# Side-chain changes in a minibinder against UPF0102 protein AU468_06085

The target was UPF0102 protein AU468_06085 from Alkalispirochaeta, possibly a single domain of it.

Target sequence: MKSTHRKGQEGEARAVAWLEEKGCQILARNFRCRAGEVDIVGEEGGTILFVEVKAWRVFPEDALERALGPRKQGRITGAARVFLQKNPQFRDRSLRFDVICIDQGAGTVRHIQGAFEAACPE

Starting 70-residue binder: SLEKAIERLKKVFKGANKLLIKVFLVMLESANEEDRKEIEKNFLRFVKRRPKKLKKLGITLEEIEKEVKQ

Computed backbone of the complex, before any changes:
Amino acid sequence: MKSTHRKGQEGEARAVAWLEEKGCQILARNFRCRAGEVDIVGEEGGTILFVEVKAWRVFPEDALERALGPRKQGRITGAARVFLQKNPQFRDRSLRFDVICIDQGAGTVRHIQGAFEAACPE
Amino acid sequence: SLEKAIERLKKVFKGANKLLIKVFLVMLESANEEDRKEIEKNFLRFVKRRPKKLKKLGITLEEIEKEVKQ
């Protein structure tokens, strides 16, 4: 049985391939800073995408909240702000926050575009 | 039905909670019967933890529970 870390790497690779097939350019992976983290930063049709990847089948409500709740959304938003500060060429671009869910059983990719709007860090 | 109850809340919830509601729908797309029961339990728990939000929206927990069971 694969470890949790290895499953996360496989899920991210699946999400990258999915995004590239749709014409998205990958700008960064595993971007981390003091303000937060985000799995994938991409560009599609002039929009900068901040993408969180989750490999799930079914999960308890408390796990859902921890994985994608307000605190996590704030961390993704914080990482996005730092990314844009470090890459000022993108500061005037449209932004979008997406979630890609990968079904661990069937391997199906489910892309939730515009999953949330920028959140204030808590 | 569970789907109708979730869709009802998706239409009126905003902000961070709307994403969590969308994920319930995503999980239902490939759910077998056992997964559906677990998703229902988790959805009702999600709703029960947000009584002030339901009150603000004019929706009672009883209404949601009834919709889930139909």
């Amino acid at each position: 049985m694969k470890s949790t870390h290895r499953k996360g790497q496989e899920g991210e690779a699946r999400a990258v391939a999915w995004l590239e097939e749709k014409g998205c350019q990958i700008l960064a992976r595993n971007f981390r800073c003091r303000a937060g983290e985000v799995d994938i930063v991409g560009e599609e049709g002039g929009t900068i995408l901040f993408v969180e990847v989750k490999a799930w089948r079914v999960f308890p409500e408390d796990a859902l909240e921890r994985a994608l709740g307000p605190r996590k959304q704030g961390r993704i938003t914080g990482a996005a702000r730092v990314f844009l500060q470090k890459n000022p060429q993108f500061r005037d671009r449209s932004l979008r926050f997406d979630v890609i869910c990968i079904d661990q059983g069937a391997g199906t990719v489910r892309h939730i575009q515009g999953a949330f709007e920028a959140a204030c860090p808590e | 039905s569970l789907e109708k109850a979730i869709e009802r809340l998706k239409k009126v919830f905003k902000g961070a909670n709307k994403l969590l509601i969308k994920v319930f729908l995503v999980m239902l797309e490939s759910a077998n019967e056992e997964d559906r029961k677990e998703i229902e339990k988790n959805f009702l728990r999600f709703v029960k933890r947000r009584p002030k939000k339901l009150k603000k929206l004019g929706i009672t927990l009883e209404e949601i529970e009834k919709e889930v069971k139909q």

The target site comprised helical residues (L64, E65, L68, P70), strand residues (V99, C101, D103, R110, I112) and loops (V58, F59, E61, A115). The binder faced it with its second and third helices. All structures and binding effects were computed, not measured.

Each variant was made from, and compared with, the best design so far, and its changes were kept only where stated. Changed residues belong to the binder, and their contact partners to the target.

## 1. A16P+E38K

A16, in the binder's second helix, rested against target P70, and E38, in the third, against V58. The pair was predicted to be beneficial and was carried forward. Both contacts persisted, the P16 backbone hydrogen-bonded to Q73, and binder L19 also reached Q73. Proline may have steadied the backbone, while lysine may have suited the acidic target residues nearby.

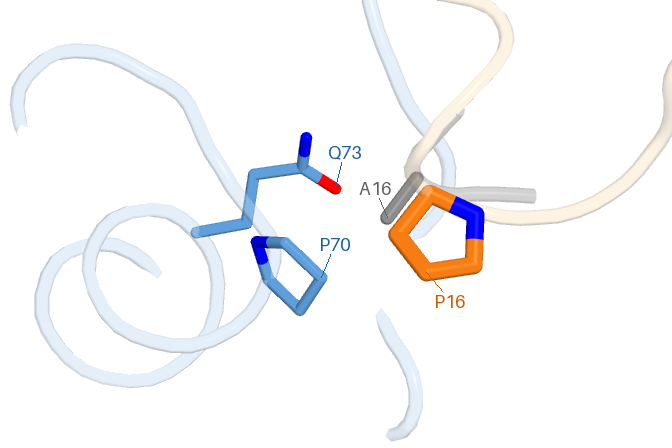
A16P beside target P70 and Q73, with the old side chain gray, the new one orange and target residues blue. Each close-up shows one of several predicted models, with close polar atoms joined by dashes; only those that persist from model to model count as bonds in the text.

## 2. P16K+M27E

P16 touched target P70 and bonded to Q73, while M27, in the second helix, lay against W56 and F59. The variant was expected to reduce affinity. K16 kept those partners and added a hydrogen bond to the C120 backbone. E27 touched V58 and bonded to the F59 backbone but left W56. The new bonds possibly failed to repay the lost aromatic packing.

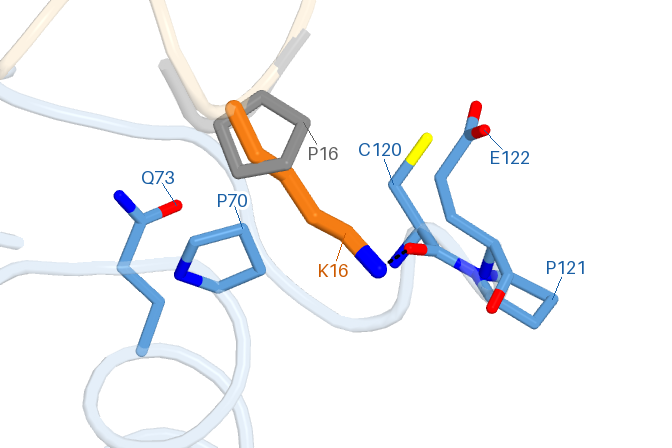
P16K with target P70, Q73 and C120.

## 3. L20H+N42H

L20, in the second helix, nestled among target L64, E65, L68 and G69. N42, in the third, touched F59 and E61 and hydrogen-bonded to the F59 backbone. A strongly deleterious effect was predicted. H20 bonded to E65 but lost L68 and G69, and H42 met F59 and P60 without the backbone bond. A polar ring probably suited the leucine-lined patch poorly.

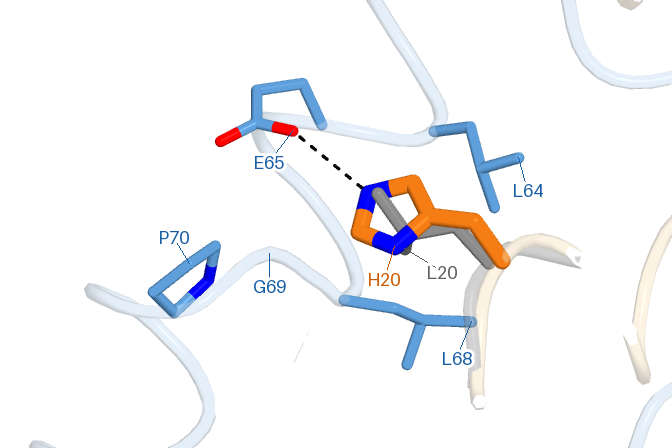
L20H with target L64, E65, L68 and G69.

## 4. L20M+F24M+V26Y+K38L

L20 occupied the target's L64 patch, F24 touched F59 and L64, V26 covered C101, R110 and I112, and K38 met V58. Together the changes were expected to reduce affinity. M20 lost L68, M24 lost F59 and Y26 lost C101, while L38 stayed on V58. Binder P16 also lost its bond to Q73. Hydrophobic character alone seemed insufficient without a matching shape.

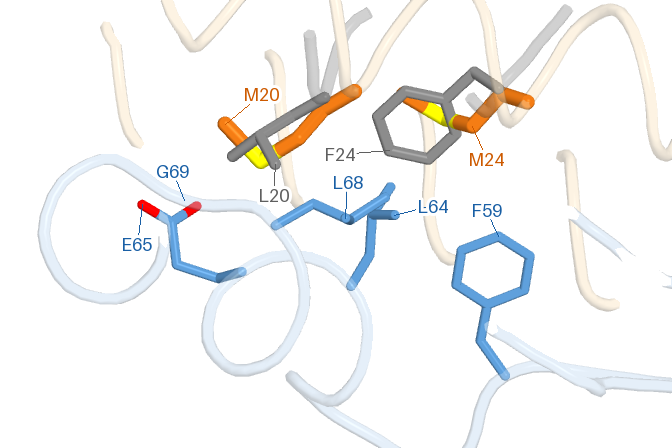
L20M and F24M with target F59, L64, E65 and L68.

## 5. V23Y+V26K+I39V+R50K

V23 contacted target L64, V26 the strand surface around I112, and I39 the loop residue V58, while R50 formed a salt bridge with E65. This set was predicted to be highly deleterious. The binder could not be placed reliably, leaving the new contacts unknown. Crowding by tyrosine, or a lysine facing positively charged R110, could have contributed.

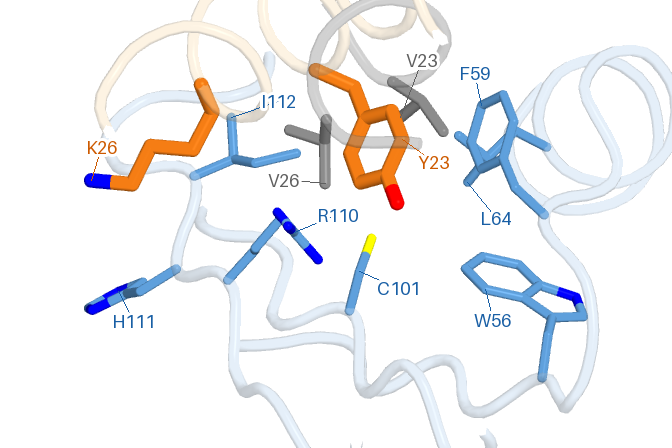
V23Y and V26K with target L64, C101, R110 and I112.

## 6. K22R+F24L+I39T+R49Q

K22 grazed target I112, G114 and A115, F24 touched F59 and L64, I39 met V58, and R49 paired with D62. Affinity was expected to fall sharply. R22 remained marginal, L24 kept only F59, T39 shifted to F59, and Q49 had no stable partner. Losing a salt bridge along with hydrophobic bulk was a plausible cause.

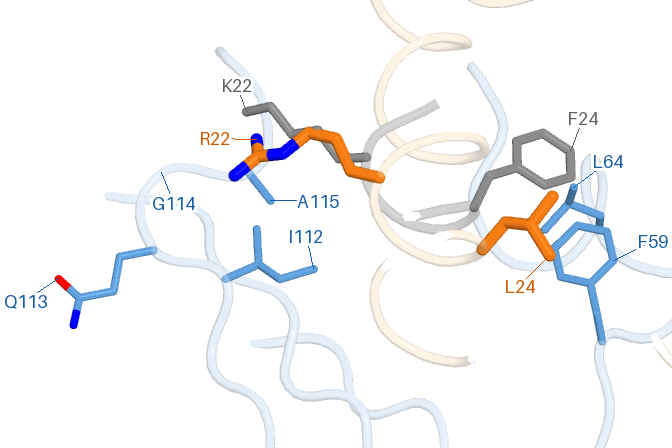
K22R and F24L with target F59, L64, I112 and A115.

## 7. N17L+L19W+N42Y+R49Y

N17 brushed target P70, and L19 sat among Q73, V99, A115 and F116. N42 bonded to the F59 backbone, and R49 paired with D62. The combination was predicted to be deleterious. L17 settled against P70, W19 exchanged Q73 for L68 and I112, Y42 lay along V58, F59 and P60, and Y49 touched E61. The added packing may not have offset the lost hydrogen bond and salt bridge.

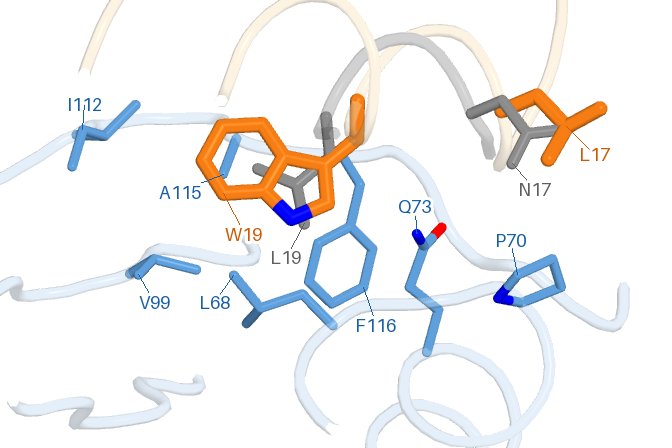
L19W and N17L with target L68, P70, V99, I112 and F116.

## 8. P16A+D35N

P16 engaged target P70 and Q73, while D35, in the third helix, touched V58 and formed a salt bridge with R57. The variant was expected to reduce affinity greatly. The restored alanine kept P70 without bonding to Q73, N35 merely grazed V58, and binder N42 lost its bond to F59. Loosening both helices at once may have been responsible.

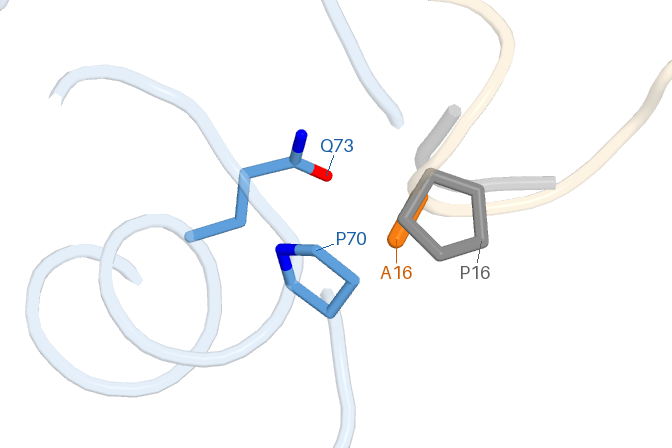
P16A with target P70 and Q73.

## 9. N17D+L20P+R45K+R49K

N17 lay near target P70 and L20 filled the L64 patch. R45 formed salt bridges with E61 and D62, and R49 with D62. The predicted effect was deleterious. D17 and K45 had no lasting partners, K49 switched to E65, and P20 retained only L64, which binder V23 no longer reached. Proline probably underfilled the patch and may have strained the helix.

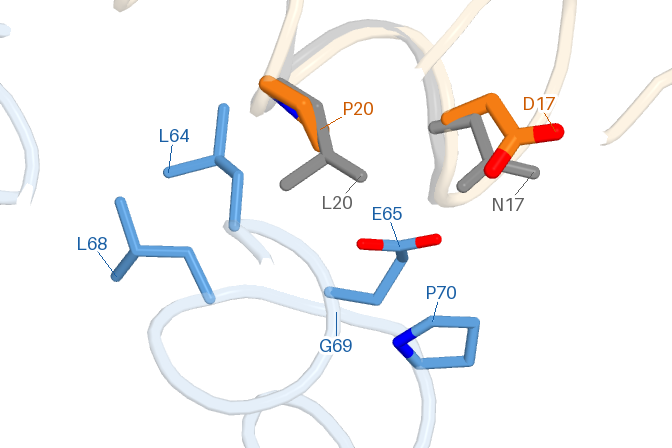
L20P and N17D with target L64, E65, L68 and P70.

## 10. L19Q+L20Q+F24Y+E29D

L19, L20 and F24 covered the target's nonpolar surface, including V99, F116, L64 and F59, and E29 paired with R110. A large reduction in affinity was expected. No dependable binding arrangement emerged. Placing polar glutamines at adjacent hydrophobic anchors was a likely reason, although the other changes could have contributed.

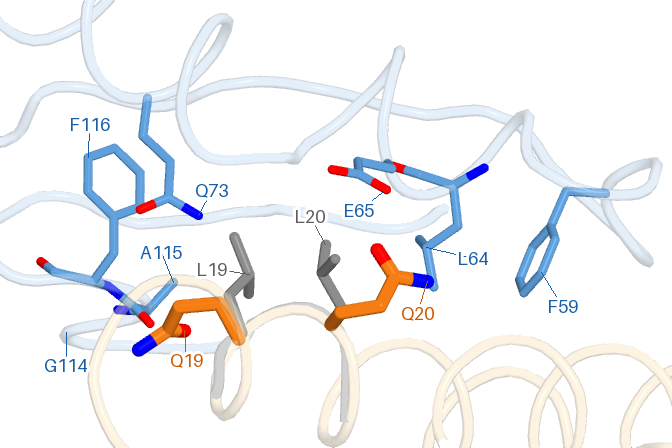
L19Q and L20Q laid onto the earlier design's pose, with target L64, E65, A115 and F116.

## 11. L20K+N32D

L20 contacted target L64, E65, L68 and G69, whereas the loop residue N32 only skimmed R57. The pair was predicted to be strongly deleterious. The binder's position on the target became uncertain. Although lysine could in principle pair with E65, burying its charge between leucines was probably costly.

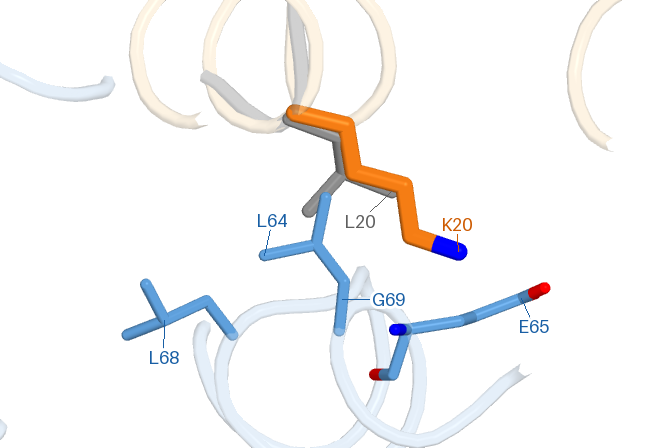
L20K laid onto the earlier design's pose, with target L64, E65, L68 and G69.

## 12. V26P+R45K

V26 spanned target C101, R110 and I112, and R45 bridged to E61 and D62. These changes were expected to reduce affinity. P26 kept only R110, and K45 touched E61 without a salt bridge. Proline lacks the amide hydrogen that a helix needs, so distortion may have compounded the lost contacts.

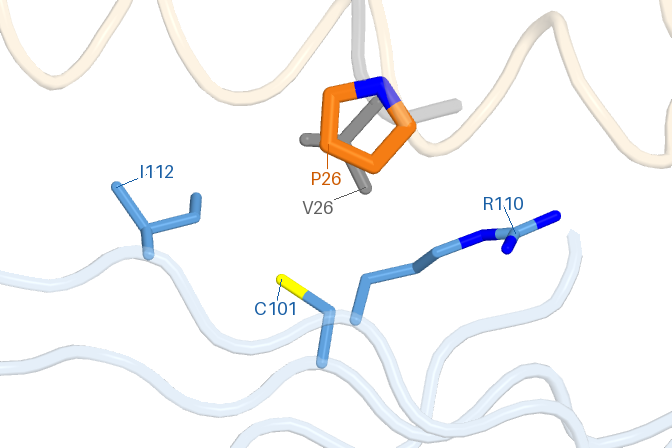
V26P with target C101, R110 and I112.

## 13. F24Y+S30N

F24 lay against target F59 and L64, and S30, in the second helix, hydrogen-bonded to D103. The variant was predicted to be neutral and was not retained. Y24 kept L64 alone, and N30 found no consistent partner. The lost contacts were apparently dispensable here, unless opposing effects cancelled.

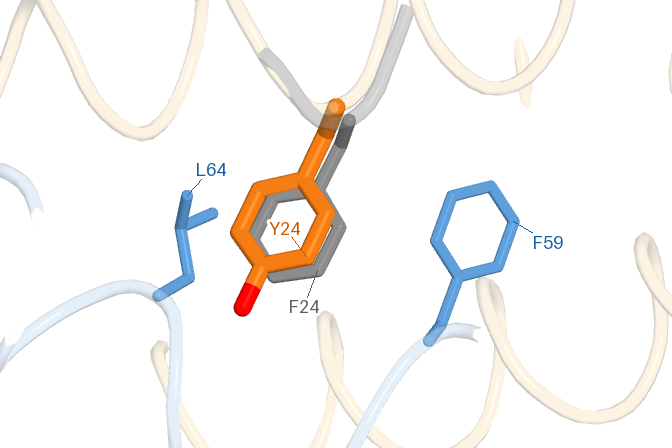
F24Y with target F59 and L64.

## 14. P16G+N17Q+L20F+D35Y

P16 and N17 bordered target P70, L20 occupied the L64 patch, and D35 paired with R57. Reduced affinity was expected. G16 kept the Q73 bond but left P70, which Q17 now touched. F20 missed L68, Y35 moved to D103, and binder V23 lost L64. Flexible glycine and a bulky ring may have unsettled the second helix.

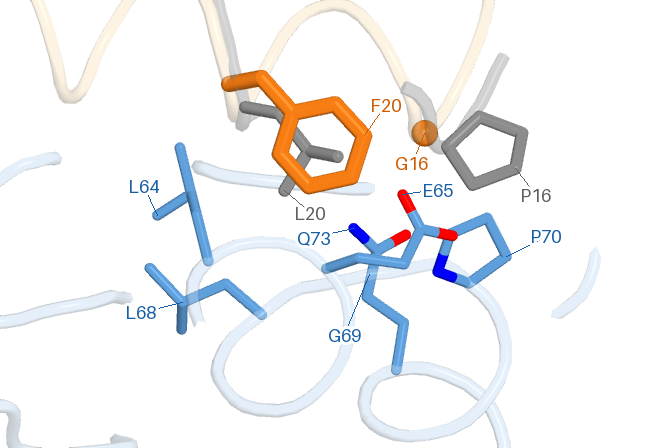
L20F and P16G with target L64, L68, P70 and Q73.

## 15. L19M+S30Y

L19 contacted target Q73, V99, A115 and F116, while S30 bonded to D103. The changes were predicted to be severely deleterious. M19 gained L68 but lost Q73 and V99, Y30 leaned on T108 and R110, and binder L20 lost E65. The D103 bond had also vanished in neutral variant 13, so poor fit by methionine or tyrosine seemed the likelier explanation.

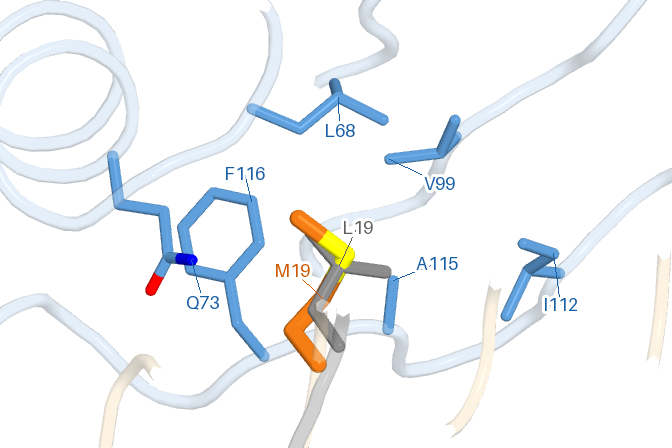
L19M with target L68, Q73, V99, A115 and F116.

## 16. L20H+F24L+E29Y+R45T

L20 and F24 shared target L64, E29 paired with R110, and R45 with E61 and D62. The variant was expected to reduce affinity. H20 kept only L64 and E65, L24 held F59 and L64, and Y29 and T45 made no persistent contact. Binder D35 left R57 and approached the like-charged D103. Poorer charge pairing probably added to the thinner packing at position 20.

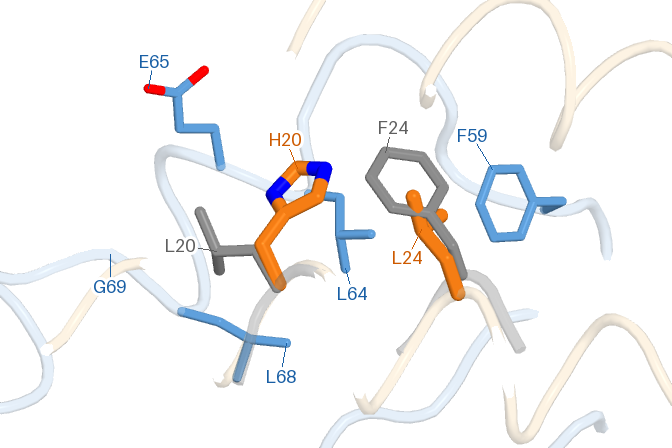
L20H and F24L with target F59, L64, E65 and L68.

## 17. L20I+F24Y+V26I+N42S

L20 sat in the target's L64 patch, F24 touched F59 and L64, V26 covered C101, R110 and I112, and N42 bonded to the F59 backbone. The set was expected to enhance affinity and became the best design so far.

I20 gave up L68, but binder V23 gained L68 and C101, and N17 closed onto P70. I26 kept valine's partners, Y24 kept L64, and S42 touched F59 without the bond. The salt bridge from binder D35 to R57 disappeared. The isoleucines may have seated the second helix more snugly, but no change was isolated, and V23 had made the same gains in variant 16.

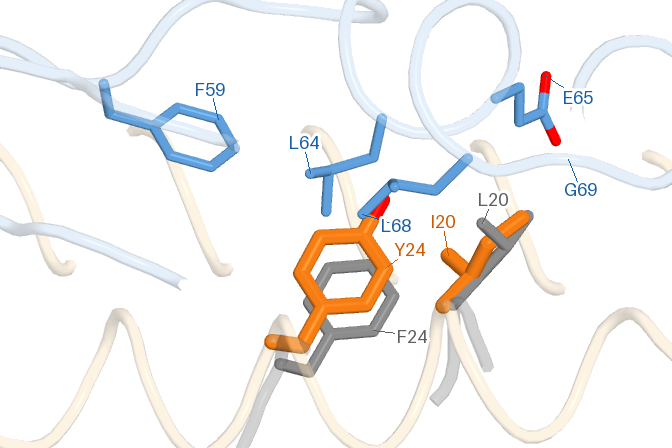
L20I and F24Y with target F59, L64, E65, L68 and G69.

## 18. I20V+M27R

I20 touched target L64, E65 and G69, and M27 lay among K54, W56, F59 and L64. The pair was predicted to be highly deleterious. V20 reached only L64. R27 formed a salt bridge with D103 but lost K54 and L64, and binder I26 lost C101. Valine was probably too short, and arginine too polar for these largely aromatic surroundings.

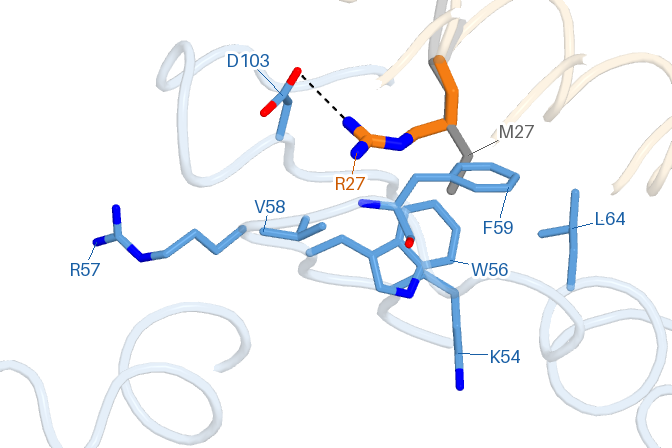
M27R with target K54, W56, F59, L64 and D103.

## The final design and the target's preferences

The best design overall was variant 17, carrying A16P+L20I+F24Y+V26I+E38K+N42S. Its interface was modelled with confidence, and it was expected to enhance affinity greatly over the starting binder.

Final sequence: SLEKAIERLKKVFKGPNKLIIKVYLIMLESANEEDRKKIEKSFLRFVKRRPKKLKKLGITLEEIEKEVKQ

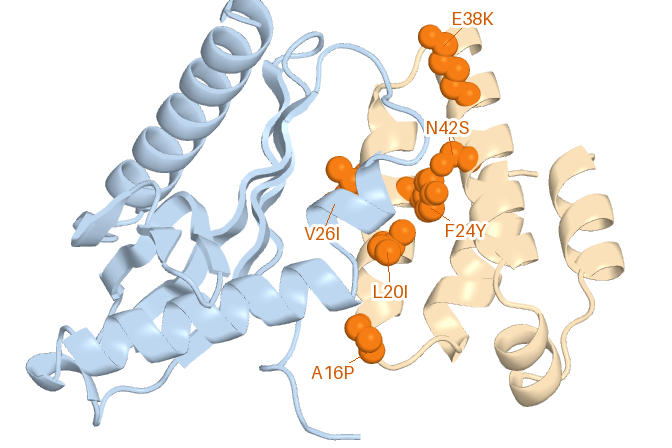
The final complex, with the target pale blue, the binder pale orange and side chains differing from the start as orange spheres.

Because changes were always combined, preferences at single positions remained inferences. The predictions favored a hydrophobic face on the binder's second helix: leucine at 19 against target V99 and A115, isoleucine at 20 against L64, valine at 23 reaching L68 and C101, isoleucine at 26 over I112, and methionine at 27 beside W56 and F59. Proline at 16 suited target P70 and Q73, and position 24 accepted phenylalanine or tyrosine.

Around this core, the final model placed binder D35, K38, I39 and S42 against target F59. Charges were complementary at the rim, with binder E29 facing target R110, and binder R49 and R50 facing target E65.

The predictions disfavored variants with polar or charged residues at binder positions 19, 20 or 27, proline at 20 or 26, aromatic rings at 19, 20, 23, 26 or 30, or replacements for arginine at 45 or 49. They favored closely fitting aliphatic side chains in the core over new polar bonds made at the expense of packing.